Biochemist: A phenylalanine sits on a strand in the middle of this site. The target is the C-terminal domain of a bacterial AMP-binding enzyme, and its partner is an 81-residue minibinder.

Target: MRVYSVDVEAVLARHPAIAEVAVIGVPDDRLGEAVAAIAVLRSGATFTAEELIAHCRASIGAFKVPRHVRFVDALPRTPVGKVQKAALRDAWKGT

Starting binder: GEYAIKIEPDPENLKNGRVKFKFTSEDGIEIKGFAFKSQNQIYAFVEPVDKSKPLTKKQRKEAFKIGKEIVKEYIEKQLNQ

Here is the predicted structure of the unmutated complex.
């Protein structure tokens, strides 16, 4: 999953509607693990999960396209600025 | 206006500072979300109940605010008991 997350994050981070994005692996009934994109939209931006997926599909291979998309007000980060992906995975379990 | 907020009870989520919620916006759109605490900050995921209808900017901002306030209220209530 790490190789795909970097590629997907790079594609999404360039989109003008996206302020921040994190890509994580989450449990999936069919695949065991699926790609989830968690994005913070820029102020004033309108951008749907469907548009995000279409953008990825246009830019990278179909198997790297996120199966799940969620929007968050901010990404949790360490004091040095690293996204806390474990916190996002843990929050995902509660959904 | 006021919102009719429904909080889904879940002891495991609450124990970990997580709250699942749903509310209906002023224009009648059902919105669901999930508030969680990480490193003394509160975050929220939000999405429309009807996934075919994306949230407007106004609806998204309001849902984030409600989600963060719900987690804050739960924490304050626990400390006051």
């Amino acid at each position: 999953m790490r190789v795909y997350s970097v590629d997907v994050e790079a594609v999404l981070a360039r989109h003008p509607a996206i302020a921040e994005v994190a890509v994580i692996g989450v449990p999936d009934d069919r695949l065991g693990e699926a790609v989830a994109a968690i994005a913070v939209l820029r102020s004033g931006a309108t951008f749907t999960a469907e548009e995000l997926i279409a953008h990825c599909r246009a830019s990278i291979g179909a198997f790297k396209v996120p199966r799940h998309v969620r929007f968050v007000d901010a990404l949790p980060r360490t004091p040095v600025g690293k996204v806390q992906k474990a916190a996002l995975r843990d929050a995902w379990k509660g959904t | 206006g006021e919102y009719a907020i429904k909080i889904e009870p879940d002891p495991e989520n609450l124990k970990n500072g997580r709250v699942k919620f749903k509310f209906t916006s002023e224009d009648g759109i059902e919105i669901k979300g999930f508030a969680f605490k990480s490193q003394n900050q509160i975050y929220a995921f939000v999405e429309p109940v009807d996934k075919s209808k994306p949230l407007t900017k106004k609806q998204r901002k309001e849902a984030f605010k409600i989600g963060k306030e719900i987690v804050k209220e739960y924490i304050e209530k626990q400390l006051n008991q």

Structural biologist: That is the target's Phe71, whose backbone pairs with the binder's fourth strand. All the structures and binding outcomes here are computed, not measured.

Biochemist: What happens in the first trial, K57E/F64L?

Structural biologist: Both lie in the binder's second helix, Lys57 against the target's Gly44 and Phe64 against its Phe71, Val72 and Asp73. The pair is predicted to bind worse, with no reliable placement. Leucine may cover that strand less well than a ring, but either change could be responsible.

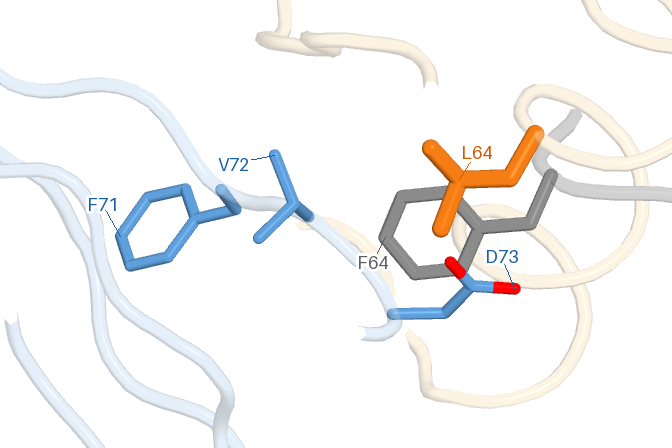
F64L beside target Phe71, Val72 and Asp73, with the old side chain gray, the new one orange and target residues blue. The close-ups each come from a single predicted structure, whose polar contacts are dashed; the text follows the consensus of the predictions, so the two can differ.

Biochemist: And R60E/F64L?

Structural biologist: Arg60, in the same helix, touches the target's Leu41 and hydrogen-bonds to its Ala45 backbone. This variant ranks far lower and cannot be placed with confidence. Glutamate cannot donate that bond, a plausible cost alongside losing the Phe64 ring.

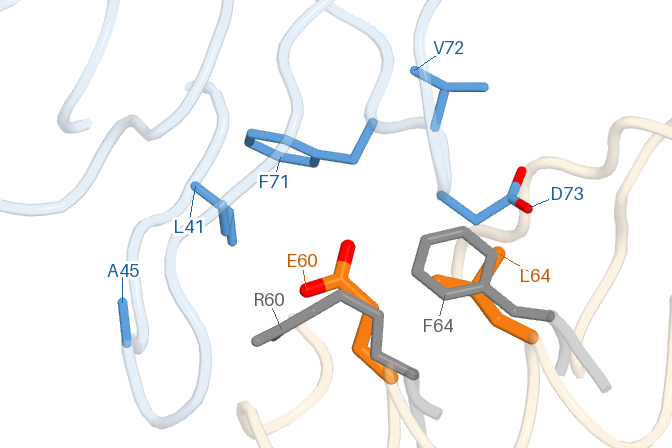
R60E/F64L overlaid on the earlier pose, with target Leu41, Ala45 and Phe71 to Asp73.

Biochemist: What about F45Y?

Structural biologist: Phe45, on the binder's fourth strand, nestles among the target's Ile38, Arg70, Val72, Leu88 and Ala91. Tyrosine is predicted to be harmful, leaving the pose uncertain. This largely nonpolar hollow probably accommodates a hydroxyl poorly.

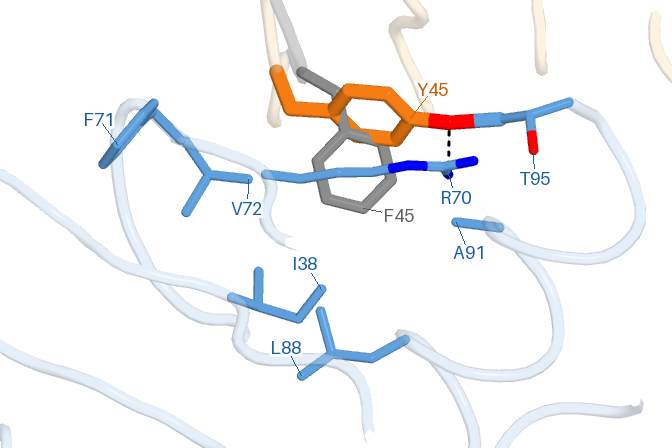
F45Y among target Ile38, Arg70, Val72, Leu88 and Ala91.

Biochemist: How does K20E fare?

Structural biologist: Lys20, on the binder's second strand, rests against the target's last residue, Thr95. The change is computed to be unfavorable, and no dependable pose emerges. An acid may be repelled by the chain's terminal carboxylate.

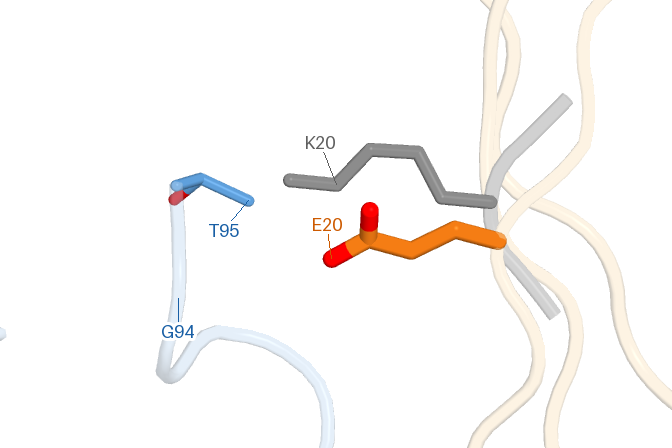
K20E near target Gly94 and Thr95.

Biochemist: And K51E/F64R?

Structural biologist: The binder's loop residue Lys51 has no lasting contact, while Phe64 lies over the target's strand. This is a much poorer predicted binder, with no trustworthy placement. Replacing the ring with a charge may be costly, though the two changes are not separated.

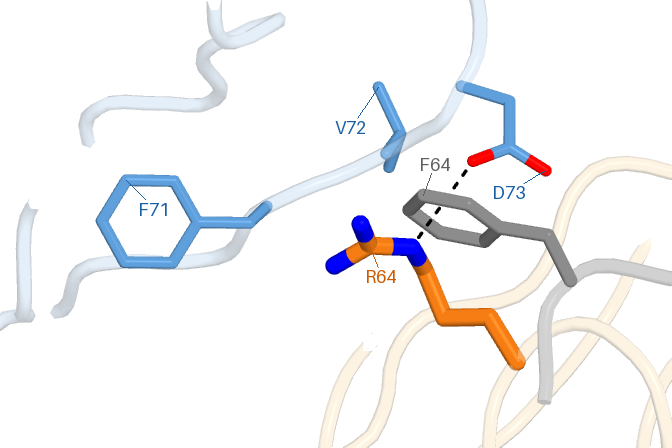
F64R beside target Phe71, Val72 and Asp73.

Biochemist: What does S38H/P54A do?

Structural biologist: Ser38, on the binder's third strand, hydrogen-bonds to the target's Gln84, and Pro54, in a loop, touches its Thr48. The pair ranks higher and becomes the parent sequence. His38 keeps the bond and also rests against Pro76, Gln84 and Ala87, while Ala54 still meets Thr48. The binder's Gln39 loses its bond to Gln84. Histidine's broader coverage may help, but neither change is tested alone.

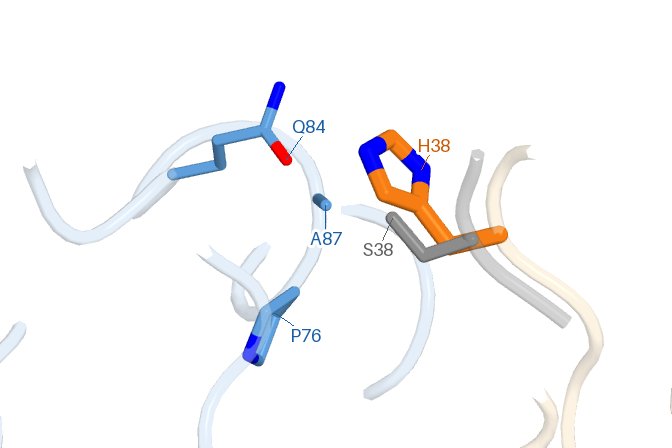
S38H with target Pro76, Gln84 and Ala87.

Biochemist: What about K20F?

Structural biologist: In this parent, Lys20 both touches the target's Thr95 and hydrogen-bonds to its backbone. The variant is predicted to bind worse. Phe20 keeps the contact without the bond, and although new bonds form elsewhere, the binder's Asn13 loses its bond to the target's Gly94. Since glutamate also ranks lower, this spot seems to prefer a positive hydrogen-bond donor.

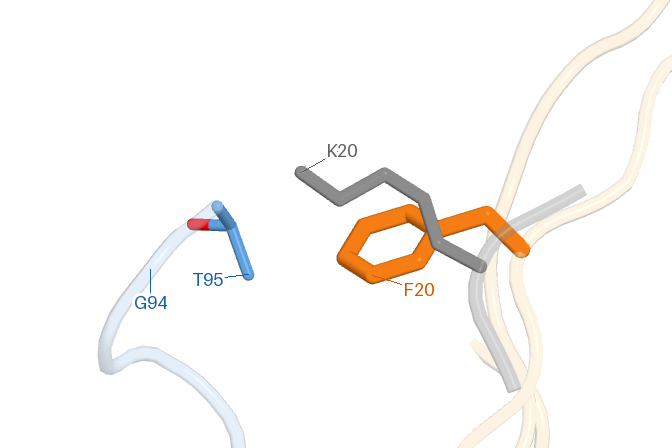
K20F near target Gly94 and Thr95.

Biochemist: And F64Y?

Structural biologist: Phe64 still lies across the target's Phe71, Val72 and Asp73. Tyrosine is predicted to be helpful and is carried forward. It stays against Val72 and Asp73 and hydrogen-bonds to the Val72 backbone, while the binder's Ala44 gains backbone bonds to Asp73. A ring with a hydroxyl apparently suits a strand edge, where backbone groups are available as partners.

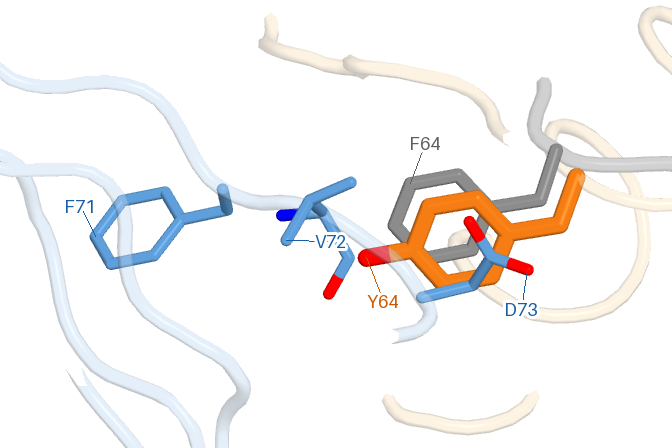
F64Y beside target Phe71, Val72 and Asp73.

Biochemist: How about R18I?

Structural biologist: Arg18, on the binder's second strand, only grazes the target's Asp90, Ala91 and Gly94. Isoleucine is computed to be strongly unfavorable. It settles against Ala91, but the binder's Phe34 loses the target's Gly94, and its Phe45 loses Thr95. A positive charge near Asp90 may matter, though these contacts hardly explain so large an effect.

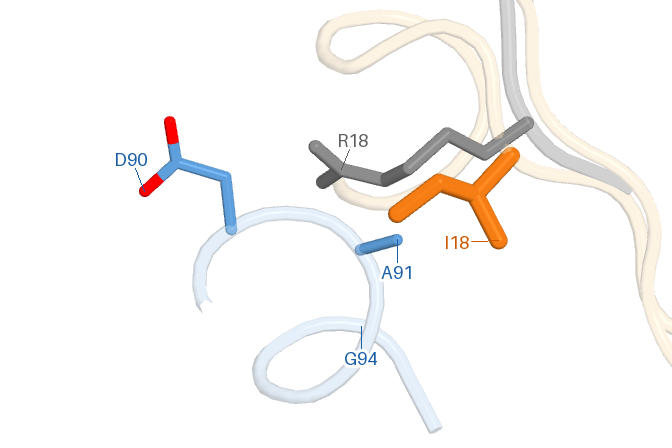
R18I near target Asp90, Ala91 and Gly94.

Biochemist: What comes of K51L/K68Y?

Structural biologist: Lys51 now brushes the target's Thr48 and Glu50, and Lys68, in the binder's second helix, forms a salt bridge with its Asp73. The pair ranks lower. Leu51 only skims the same loop region, and Tyr68 finds no stable partner. The lost salt bridge is the likelier cause, though it is not isolated.

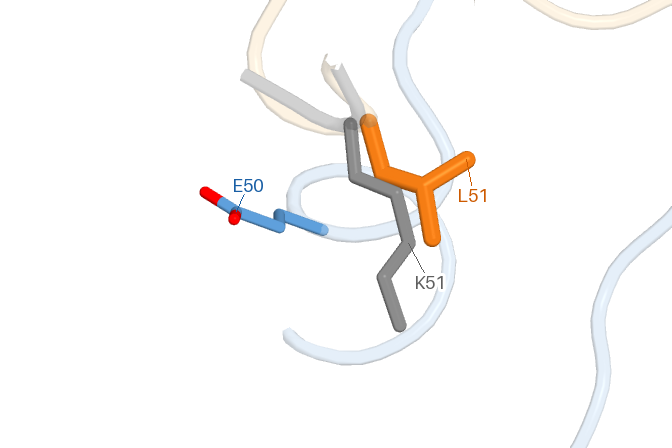
K51L near target Glu50.

Biochemist: And F45M/K57E?

Structural biologist: Here Phe45 touches the target's Ile38, Arg70, Val72, Leu88 and Thr95, while Lys57 lies against its Ser43 and Gly44, hydrogen-bonding to Ser43. This is a better predicted binder, and both changes join the parent sequence. Met45 retains Ile38, Arg70 and Val72. Glu57 keeps lysine's contacts and adds a bond to the Gly44 backbone. Flexible, nonpolar methionine may fit where tyrosine does not, or the added bond may be responsible. K57E also appears in the lower-ranking first trial, so its worth alone is unclear.

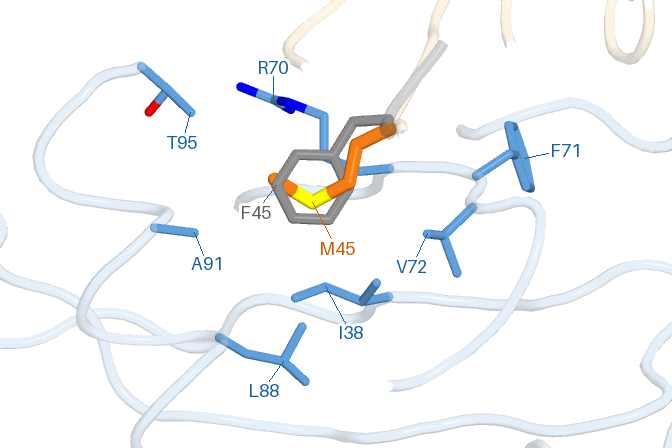
F45M among target Ile38, Arg70, Val72, Leu88 and Thr95.

Biochemist: What about F36M?

Structural biologist: Phe36, on the binder's third strand, leans on Ala91 in the target's helix. The variant is predicted to bind much worse, even though Met36 touches both Ala87 and Ala91. The contacts do not explain that. Perhaps a rigid, flat ring covers the small alanine better or supports the binder's own fold.

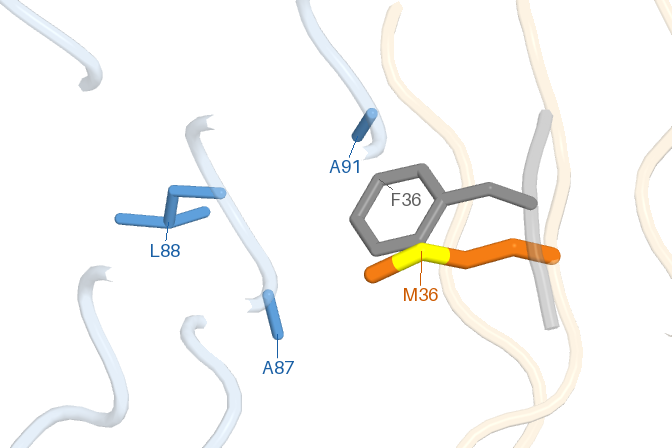
F36M with target Ala87, Leu88 and Ala91.

Biochemist: And Q39E?

Structural biologist: Gln39, in a binder loop, now has only glancing contact with the target's Gln84. The change is predicted to be harmless but offers no gain, so it is not kept. Glu39 is just as peripheral, which probably makes its charge unimportant.

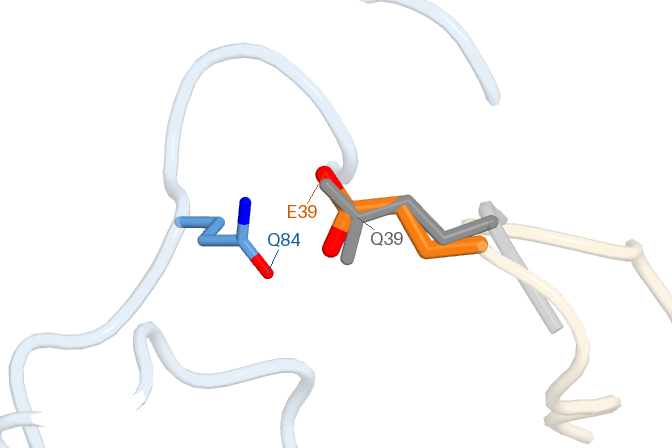
Q39E near target Gln84.

Biochemist: How does A44V do?

Structural biologist: Ala44, on the binder's fourth strand, hydrogen-bonds through its backbone to the target's Asp73. Valine is computed to be favorable and is retained. Those bonds persist, while the binder's Met45 gains the target's Ala91 and its Tyr64 loses Phe71. Valine's preference for strands may steady the pairing.

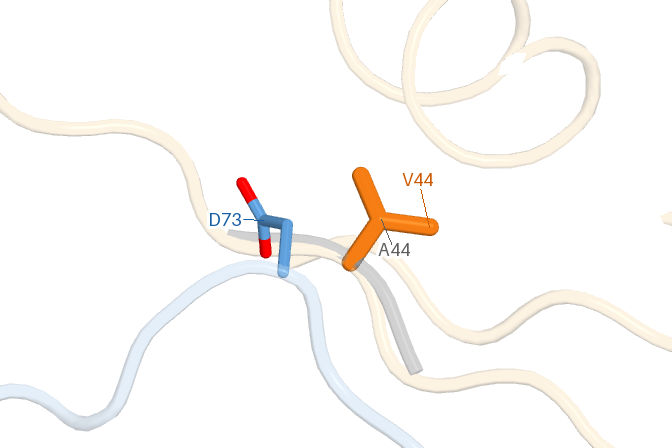
A44V beside target Asp73.

Biochemist: What about E2N/V46I/E62L?

Structural biologist: Glu2, near the binder's start, and Glu62, in its second helix, make no sustained target contact. Val46, on the fourth strand, pairs with the backbone of the target's Phe71 and rests against that residue. The combination ranks higher and becomes the parent sequence. Ile46 keeps both interactions, Asn2 and Leu62 stay off the interface, and the binder's Phe34 gains the target's Ala91 and Gly94 while losing Arg70. Isoleucine may cover Phe71 more fully, but no single change can be credited.

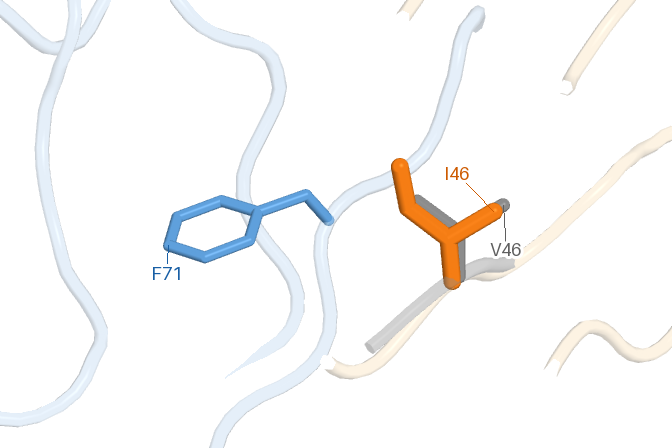
V46I beside target Phe71.

Biochemist: And R60D?

Structural biologist: Arg60 still touches the target's Leu41 and bonds to its Ala45 backbone. Aspartate is predicted to be very harmful, and the binder's position becomes uncertain. This change stands alone and echoes the glutamate trial, suggesting that arginine's reach and hydrogen-bond donors matter here.

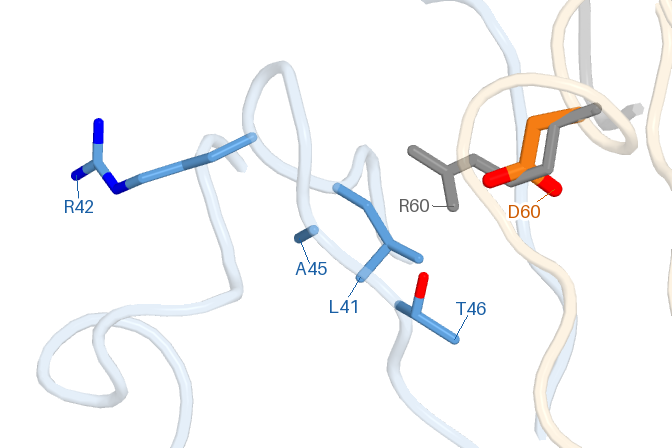
R60D overlaid on the earlier pose, with target Leu41, Arg42, Ala45 and Thr46.

Biochemist: What happens with S52P?

Structural biologist: Ser52, in a binder loop, lightly brushes the target's Thr48 and Glu50. The variant ranks about the same and is not adopted. Pro52 makes no lasting contact. The binder's Pro48 and Asp50 gain contacts, while its Lys51 loses the target's Ala49 and its Glu47 loses a salt bridge to Arg70. These shifts may roughly cancel.

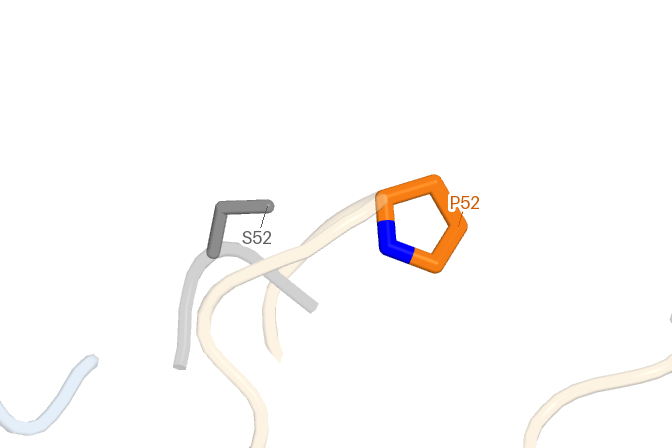
S52P, with the old binder overlaid on the new pose and no target residue close enough to draw.

Biochemist: Which design comes out best overall?

Structural biologist: The one carrying E2N/S38H/A44V/F45M/V46I/P54A/K57E/E62L/F64Y. It is predicted to bind far better than the start, with a confidently modelled interface.

Final binder: GNYAIKIEPDPENLKNGRVKFKFTSEDGIEIKGFAFKHQNQIYVMIEPVDKSKALTEKQRKLAYKIGKEIVKEYIEKQLNQ

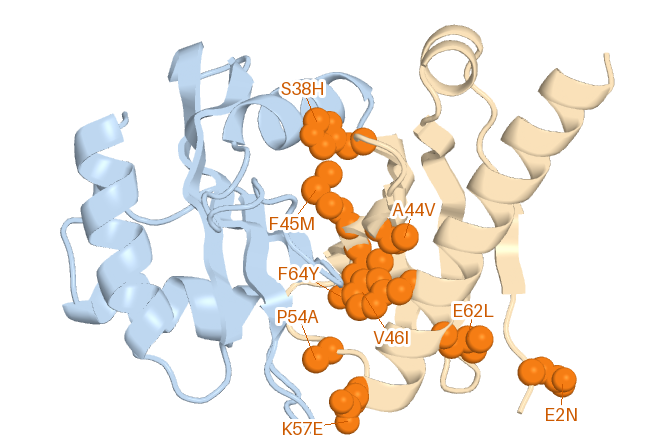
The whole final complex, with the target pale blue, the binder pale orange and side chains that differ from the start as orange spheres.

Biochemist: So what does this target want from a binder?

Structural biologist: The predictions favor a strand paired with the target's Phe71 and Asp73, with branched, nonpolar residues at binder positions 44 and 46. Between them, position 45 suits a nonpolar side chain such as methionine, reaching the target's Ile38, Arg70 and Val72.

On the binder's helix, they favor Arg60 bonding to the target's Ala45 backbone, Tyr64 bonding to its Val72 backbone and Lys68 pairing with its Asp73. On the other flank, they favor the binder's Phe36 over the target's Ala91, and positive residues at binder positions 18 and 20 near the target's C-terminal end. The binder's His38 and Glu57 offer useful-looking hydrogen bonds, though their support, like that for Met45, Ile46 and Lys68, comes from combined changes.

The predictions argue against acids at binder positions 20 and 60, tyrosine at 45, nonpolar replacements at 18 and 20, and giving up the ring at 36 or, less certainly, at 64. An added contact is not enough if it costs a well-placed ring, charge or hydrogen bond.